User: The target is an Hpt domain-containing protein from Rhodobacterales, possibly just one domain of it.

Target sequence: MIDWNRIRELRDEIGAEDFAEVAEMFVSEVDSSIDALRGGPDMGTLAEDLHFLKGSALNLGFAELSNQCQQGETAARGGHPETVDVQSIVAVYDASRQEFLNSALVKGAA

Starting minibinder, 64 residues: SFNWRRGIEIVEKHLSREEFEEFEREFREILRAGLSPEEEDRELQRLLRRAFIQIMENVEARRQ

The predicted pose of the binder on its target:
């Protein structure tokens, strides 16, 4: 679900305190994007919305979220945005978010 | 309220001098654009996000 090697490498390179700040900002950004989807996706922008979310997910190492965003982007670009499983995307993010924020790497515990 | 000071400190610390000079130039351009306070905050946040992405890409580039 999460690419922990990528997360660990980033934390090791920039330090735990700076990593926590970077992580918090990206999580806040993804939260906003997911909340917009949760409130009802805009079928006219869904492909772009999922493309952006895919990029954000990759940056955080949220591999499963990124894969699902890619699948949804493909479907929306193919003219079938209504087939995108938004509820599954939201659920994958909620699980990944909980796992990420509860990890020792994010909480600052050694 | 948003903590720009901490974000800028991270960017300055972890980007190259050239990369940070570019960040500063874009930062000043956003401040001079005459945007509403809400639009300005949004654009500055996007700039900071891009700088954090650059930091992560630099870390990844060091991988063998």
């Amino acid at each position: 679900m999460i690419d922990w090697n990528r997360i660990r490498e980033l934390r090791d390179e920039i330090g735990a305190e700076d990593f926590a700040e970077v992580a918090e900002m990206f999580v806040s950004e993804v939260d906003s994007s997911i909340d917009a989807l949760r409130g009802g996706p805009d079928m006219g922008t869904l492909a772009e919305d999922l493309h952006f979310l895919k990029g954000s997910a990759l940056n955080l190492g949220f591999a499963e979220l990124s894969n699902q965003c890619q699948q949804g982007e493909t479907a929306a670009r193919g003219g079938h945005p209504e087939t995108v499983d938004v509820q599954s995307i939201v659920a994958v993010y909620d699980a990944s978010r909980q796992e990420f924020l509860n990890s020792a790497l994010v909480k600052g515990a050694a | 309220s948003f903590n720009w000071r901490r974000g800028i400190e991270i960017v300055e610390k972890h980007l190259s001098r050239e990369e940070f000079e570019e960040f500063e130039r874009e930062f000043r351009e956003i401040l001079r654009a005459g945007l509403s306070p809400e639009e300005e905050d949004r654009e500055l946040q996007r700039l900071l996000r891009r700088a954090f992405i650059q930091i992560m890409e630099n870390v990844e580039a060091r991988r063998q």

What is the site like?

Model: It is a helical surface where hydrophobic target residues, including Leu10, Val22, Met25 and Phe26, lie alongside acidic ones such as Glu9, Asp18, Glu21 and Glu29. The binder meets it mainly through helices 1 and 3. All structures here, and every gain, loss or tie, are computed rather than measured.

User: The first round edits the binder with F2L/R49K. Loop residue Phe2 touches target Met25; Arg49, on helix 3, meets target Phe26, Glu29 and Phe52 and hydrogen-bonds to Ser56. Would this help or hurt?

Model: Neither, really, by prediction, so the starting design remains the baseline, the best so far. Leu2 has no steady contact, while Lys49 salt-bridges target Glu29 but loses Phe52 and Ser56. These changes may cancel.

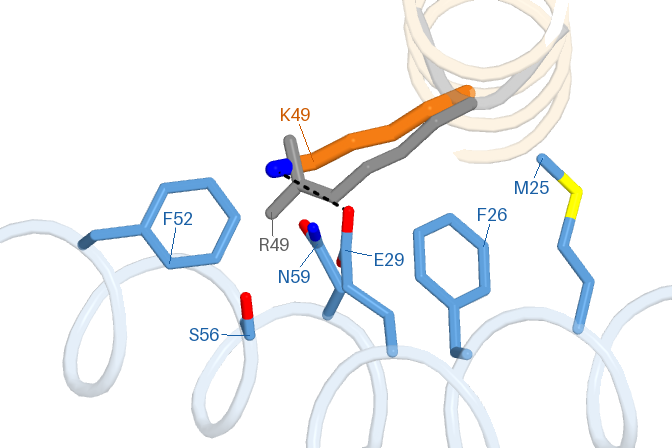
R49K near target Phe26, Glu29 and Phe52, with the old side chain gray, the new one orange and target residues blue. Each close-up shows one of several predicted models, with close polar atoms joined by dashes; a bond that most other predictions lack is treated as absent in the text.

User: Give me a call on K13R/R49F: keep, cut or indifferent? Lys13, on helix 1, salt-bridges target Asp18, and Arg49 has its original contacts.

Model: Keep; predicted binding improves. Arg13 preserves the bridge, and Phe49 lies against target Met25, Phe26, Glu29 and Phe52. Binder Arg42 also gains a bridge to target Glu29. A ring plausibly suits this largely hydrophobic patch, though neither edit is isolated.

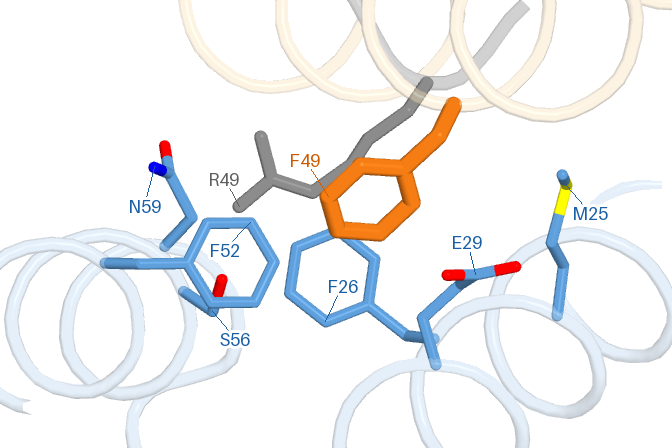
R49F beside target Met25, Phe26, Glu29 and Phe52.

User: Ile10, on helix 1, touches target Asp18 and Glu21; Met56, on helix 3, touches target Leu10 and Asn59. Does I10V/M56L retain less affinity than the baseline?

Model: No, predicted affinity is about the same, and the baseline stands. Val10 keeps both partners. Leu56 adds target Val22 and Leu60 and a backbone hydrogen bond to target Arg6, without evident net benefit.

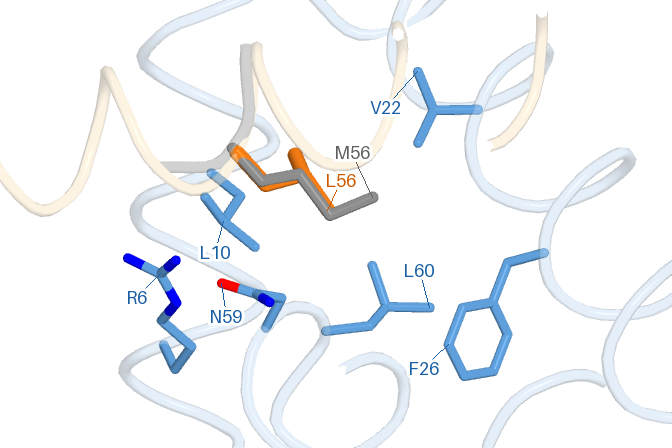
M56L among target Arg6, Leu10, Val22, Asn59 and Leu60.

User: On helix 3, Glu60 salt-bridges target Arg6 but lies near target Glu9, which binder Arg63 touches. Would E60A/R63N help or hurt?

Model: Help, the predictions say, and both edits carry forward. Ala60 only grazes target Arg6, and Asn63 stays against target Glu9. Relieving repulsion between the glutamates may outweigh the lost bridge.

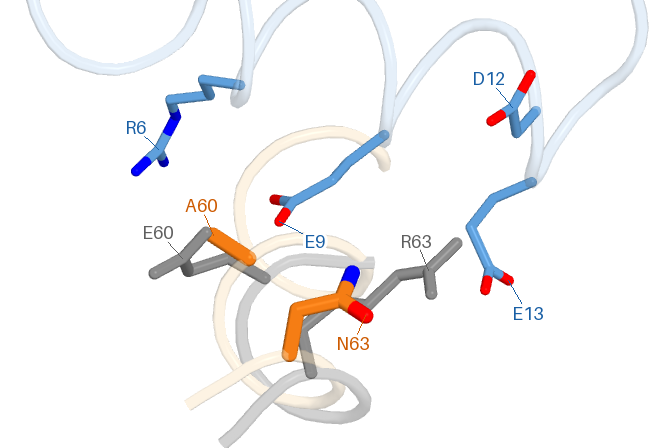
E60A/R63N near target Arg6, Glu9 and Glu13.

User: Keep, cut or indifferent on I10Y/A60Q? Ile10 rests on target Asp18 and Glu21, and Ala60 brushes target Arg6.

Model: Cut; predicted binding worsens greatly. No reliable pose emerges, so the new contacts are unknown. Tyrosine may be too bulky here, but Gln60 could share the blame.

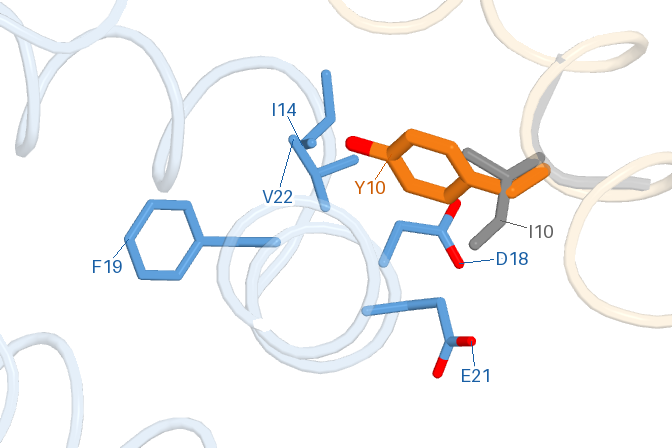
I10Y laid onto the earlier design's pose, near target Asp18, Glu21 and Val22.

User: Trp4, on helix 1, has no steady target contact; binder Phe52, on helix 3, touches target Val22 and Met25. Does W4F/F52Y retain less affinity?

Model: No, it is predicted to hold more and becomes the baseline. Phe4 also lacks a steady partner and Tyr52 keeps the same neighbors, so the contacts don't explain the gain.

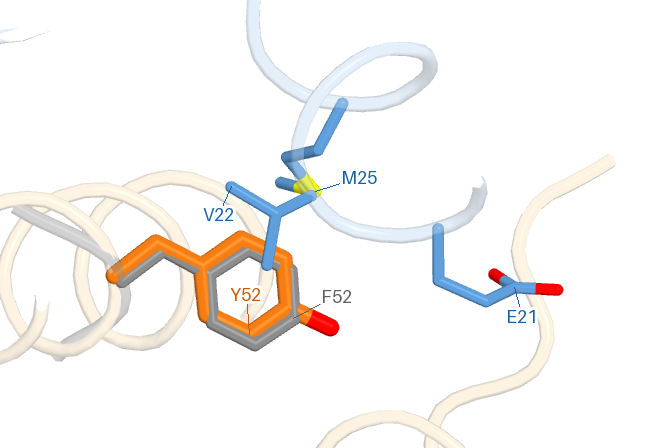
F52Y beside target Glu21, Val22 and Met25.

User: Binder Arg6, on helix 1, salt-bridges target Glu17 and Asp18, hydrogen-bonds to Glu17's backbone and touches Glu21. Asn63 touches target Glu9. Would R6N/N63D help or hurt?

Model: Hurt, by prediction, so both are dropped. Asn6 scarcely reaches target Glu21, and Asp63 sits near target Glu9. Lost attraction and added repulsion probably both contribute.

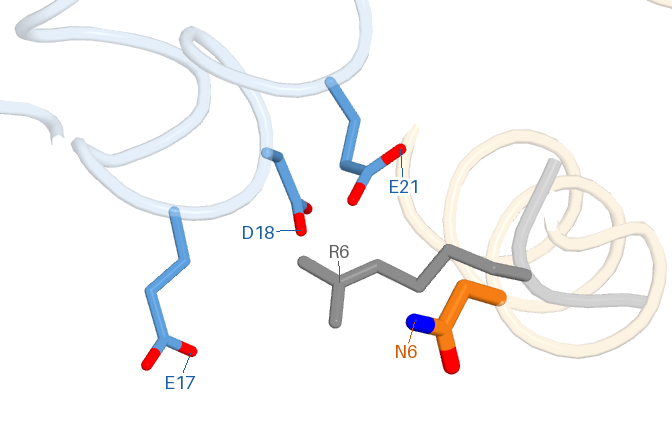
R6N near target Glu17, Asp18 and Glu21.

User: What's your call on R6Q/L48P? Binder Arg6 holds those same acids, and Leu48, on helix 3, rests on target Met25.

Model: Cut; computed binding falls sharply. Gln6 touches target Glu21 without any salt bridge, and Pro48 hardly meets target Met25. Proline may also disrupt the helix.

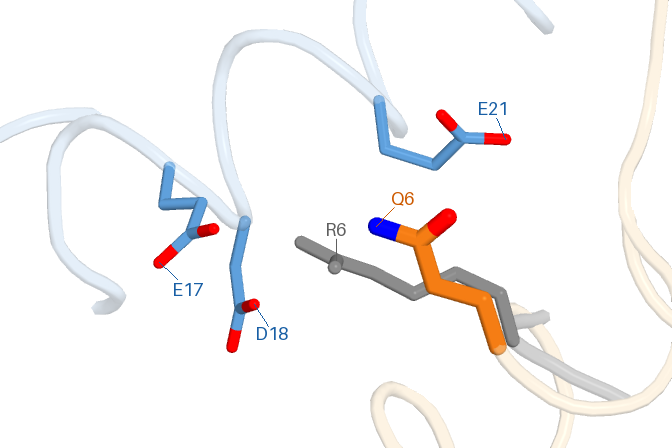
R6Q beside target Glu17, Asp18 and Glu21.

User: Met56 now touches target Leu10, Asn59 and Leu60, while Ala60 grazes target Arg6. Does M56L/A60R retain less affinity?

Model: No, it is modelled as about equal, leaving the baseline unchanged. Leu56 again adds target Val22 and the backbone hydrogen bond. Arg60 contacts target Arg6, where like charges may offset the added packing.

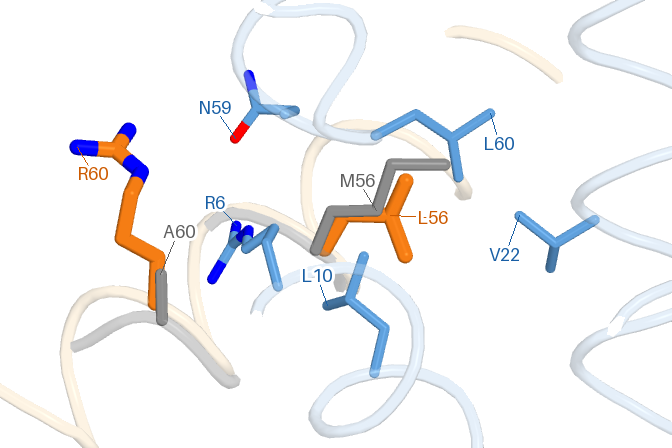
M56L/A60R near target Arg6, Leu10 and Val22.

User: Would R6Y/F49H help or hurt? Binder Arg6 bridges target Glu17 and Asp18; Phe49 covers target Met25, Phe26, Glu29, Phe52 and Ser56.

Model: Hurt, by a large predicted margin, so neither stays. Tyr6 keeps only target Glu21, and His49 loses target Met25 and Ser56. Rings alone apparently cannot replace the charge at one position or the hydrophobic surface at the other, though the effects can't be separated.

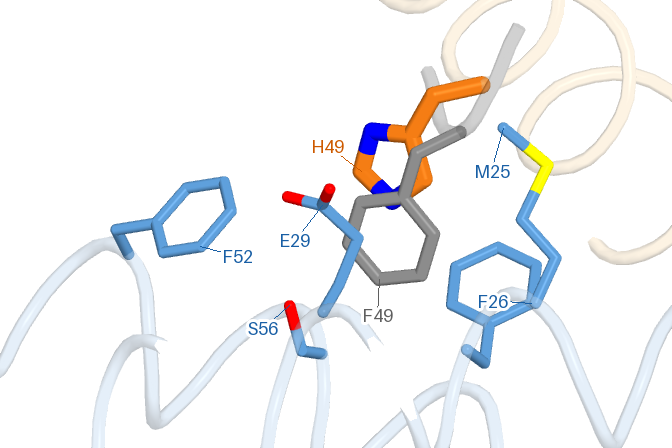
F49H among target Met25, Phe26, Phe52 and Ser56.

User: Leu48 and Tyr52 both touch target Met25, and Tyr52 also meets target Val22. Keep, cut or indifferent on L48Y/Y52H?

Model: Cut; predicted binding is far weaker. Tyr48 only skims target Met25, while His52 keeps both partners. Hydrophobic packing around that methionine probably suffers.

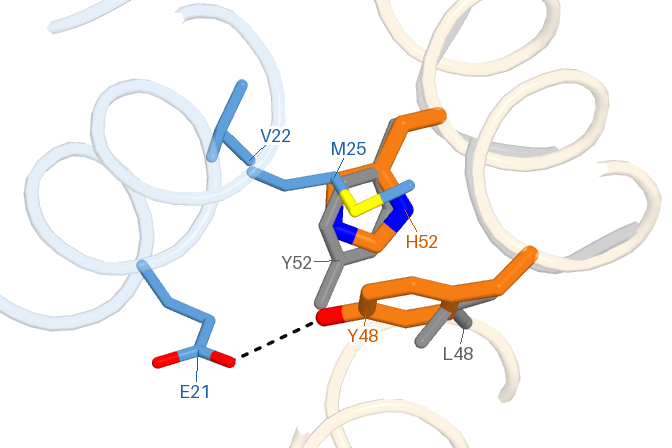
L48Y/Y52H beside target Glu21, Val22 and Met25.

User: Ile53, on helix 3, touches target Asn59; Met56 touches target Leu10, Asn59 and Leu60. Does I53M/M56L retain less affinity?

Model: No, computed affinity rises, making this the baseline. Met53 adds target Ser56, and Leu56 makes the same extra contacts as before. Since earlier rounds containing M56L are flat, the gain may come from methionine's reach or from the combination.

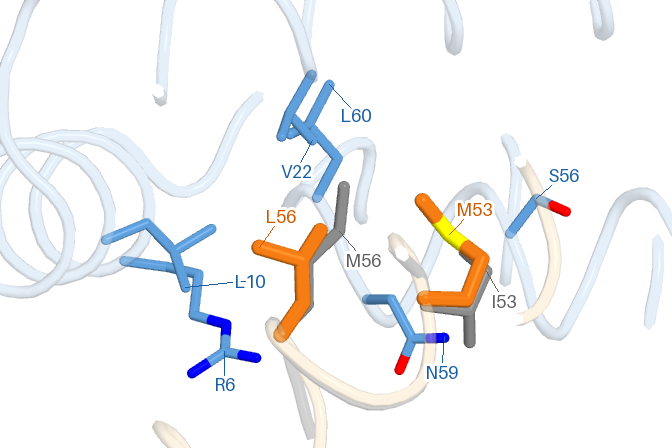
I53M/M56L near target Leu10, Val22, Ser56 and Asn59.

User: Gln45 and Leu48, on helix 3, both lean on target Met25. Would Q45Y/L48Q help or hurt?

Model: Hurt, as modelled, so the baseline holds. Both new residues touch target Met25, and Tyr45 hydrogen-bonds to target Ser28, but Phe49 loses target Ser56. Polar glutamine may suit methionine less well than leucine does.

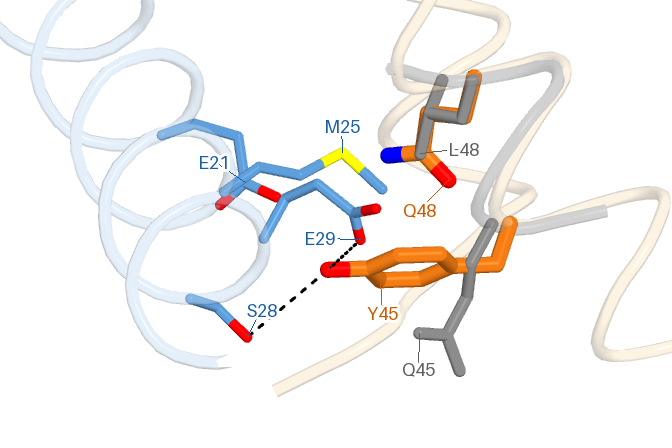
Q45Y/L48Q near target Met25 and Ser28.

User: Give me a call on R6E/F49E. Binder Arg6 now bridges target Glu17, and Phe49 covers the patch around target Phe26.

Model: Cut; predicted binding drops steeply. Glu6 lies near target Glu21, and Glu49 sits by target Glu29 while losing Phe26, Phe52 and Ser56. Repulsion probably compounds the lost bridge and aromatic packing.

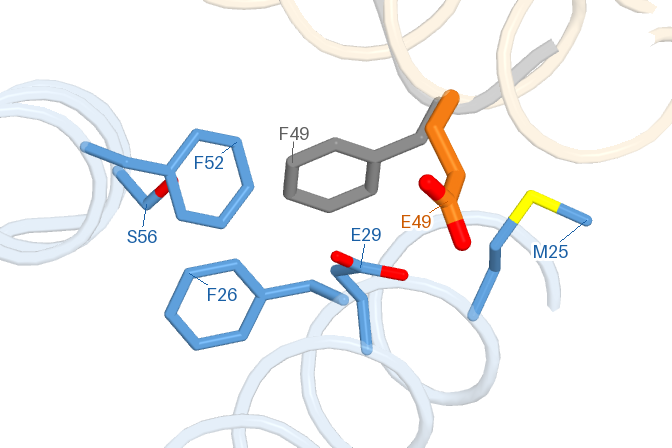
F49E beside target Phe26, Glu29 and Phe52.

User: Ile10 touches target Asp18 and Glu21, and Leu48 touches target Met25. Does I10M/L48A retain less affinity?

Model: Yes, it is predicted to retain less and is set aside. Met10 adds target Val22, and Tyr52 gains a hydrogen bond to target Glu21, but Ala48 hardly reaches target Met25. Alanine may be too short.

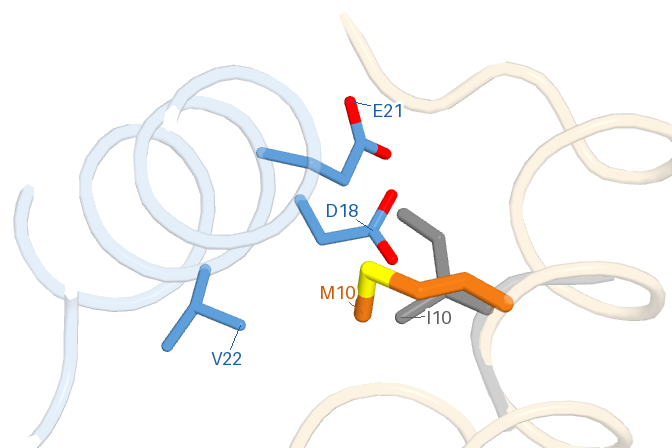
I10M near target Asp18, Glu21 and Val22.

User: Phe2 now has no steady target contact; Glu57, on helix 3, touches and hydrogen-bonds to target Asn59. Would F2Y/E57R help or hurt?

Model: Help, by prediction, so both join the baseline. Tyr2 rests on target Glu21 and Met25 and hydrogen-bonds to Glu21. Arg57 touches target Asn59 without the hydrogen bond. The hydroxyl may anchor the loop, and the charge reversal may suit this acidic target.

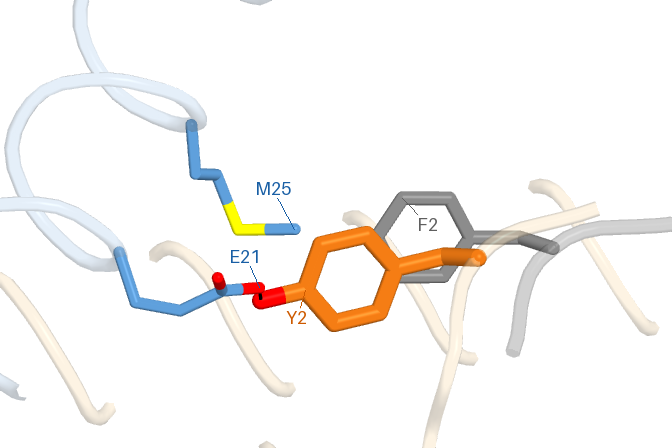
F2Y beside target Glu21 and Met25.

User: Tyr52 now touches target Glu21, Val22 and Met25; Met53 touches target Phe26, Ser56 and Asn59. Keep, cut or indifferent on Y52K/M53S?

Model: Cut; expected binding is much worse. The binder cannot be placed with confidence, so its contacts are unknown. These polar replacements probably remove central hydrophobic packing.

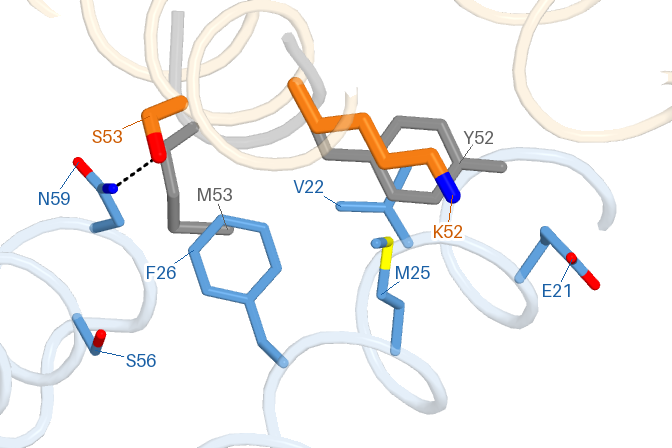
Y52K/M53S with target Val22, Met25, Phe26 and Asn59.

User: Which design is best overall?

Model: It carries F2Y/W4F/K13R/R49F/F52Y/I53M/M56L/E57R/E60A/R63N. It is predicted to bind far better than the start, with a confidently modelled interface.

Final sequence: SYNFRRGIEIVERHLSREEFEEFEREFREILRAGLSPEEEDRELQRLLFRAYMQILRNVAARNQ

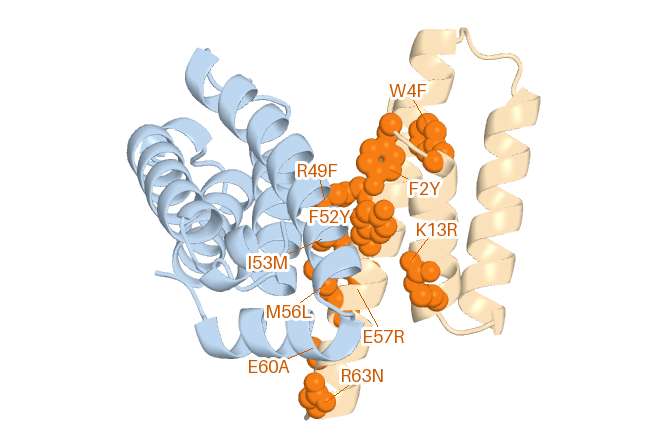
The final complex, with the target pale blue, the binder pale orange and side chains that differ from the start as orange spheres.

User: What does this target want from a binder?

Model: The predictions favor a hydrophobic face on helix 3: Leu48 against target Met25, Phe49 on target Phe26 and Phe52, an aromatic Tyr52 over target Val22, and Met53 and Leu56 extending toward target Asn59 and Leu10.

Around it, they favor positive charges and hydrogen-bond donors facing acids. Binder Arg6 pairs with target Glu17 and Glu21, Arg13 and His14 with target Asp18, Arg62 with target Glu13, Tyr2 with target Glu21, and Asn63 with target Glu9. Isoleucine or valine appears to suit binder position 10.

They disfavor replacing binder Arg6 or Leu48, putting tyrosine at position 10, placing acids beside target acids, and trading central hydrophobic residues for charged or small polar ones. Because every round pairs its edits, each single-position preference remains an inference.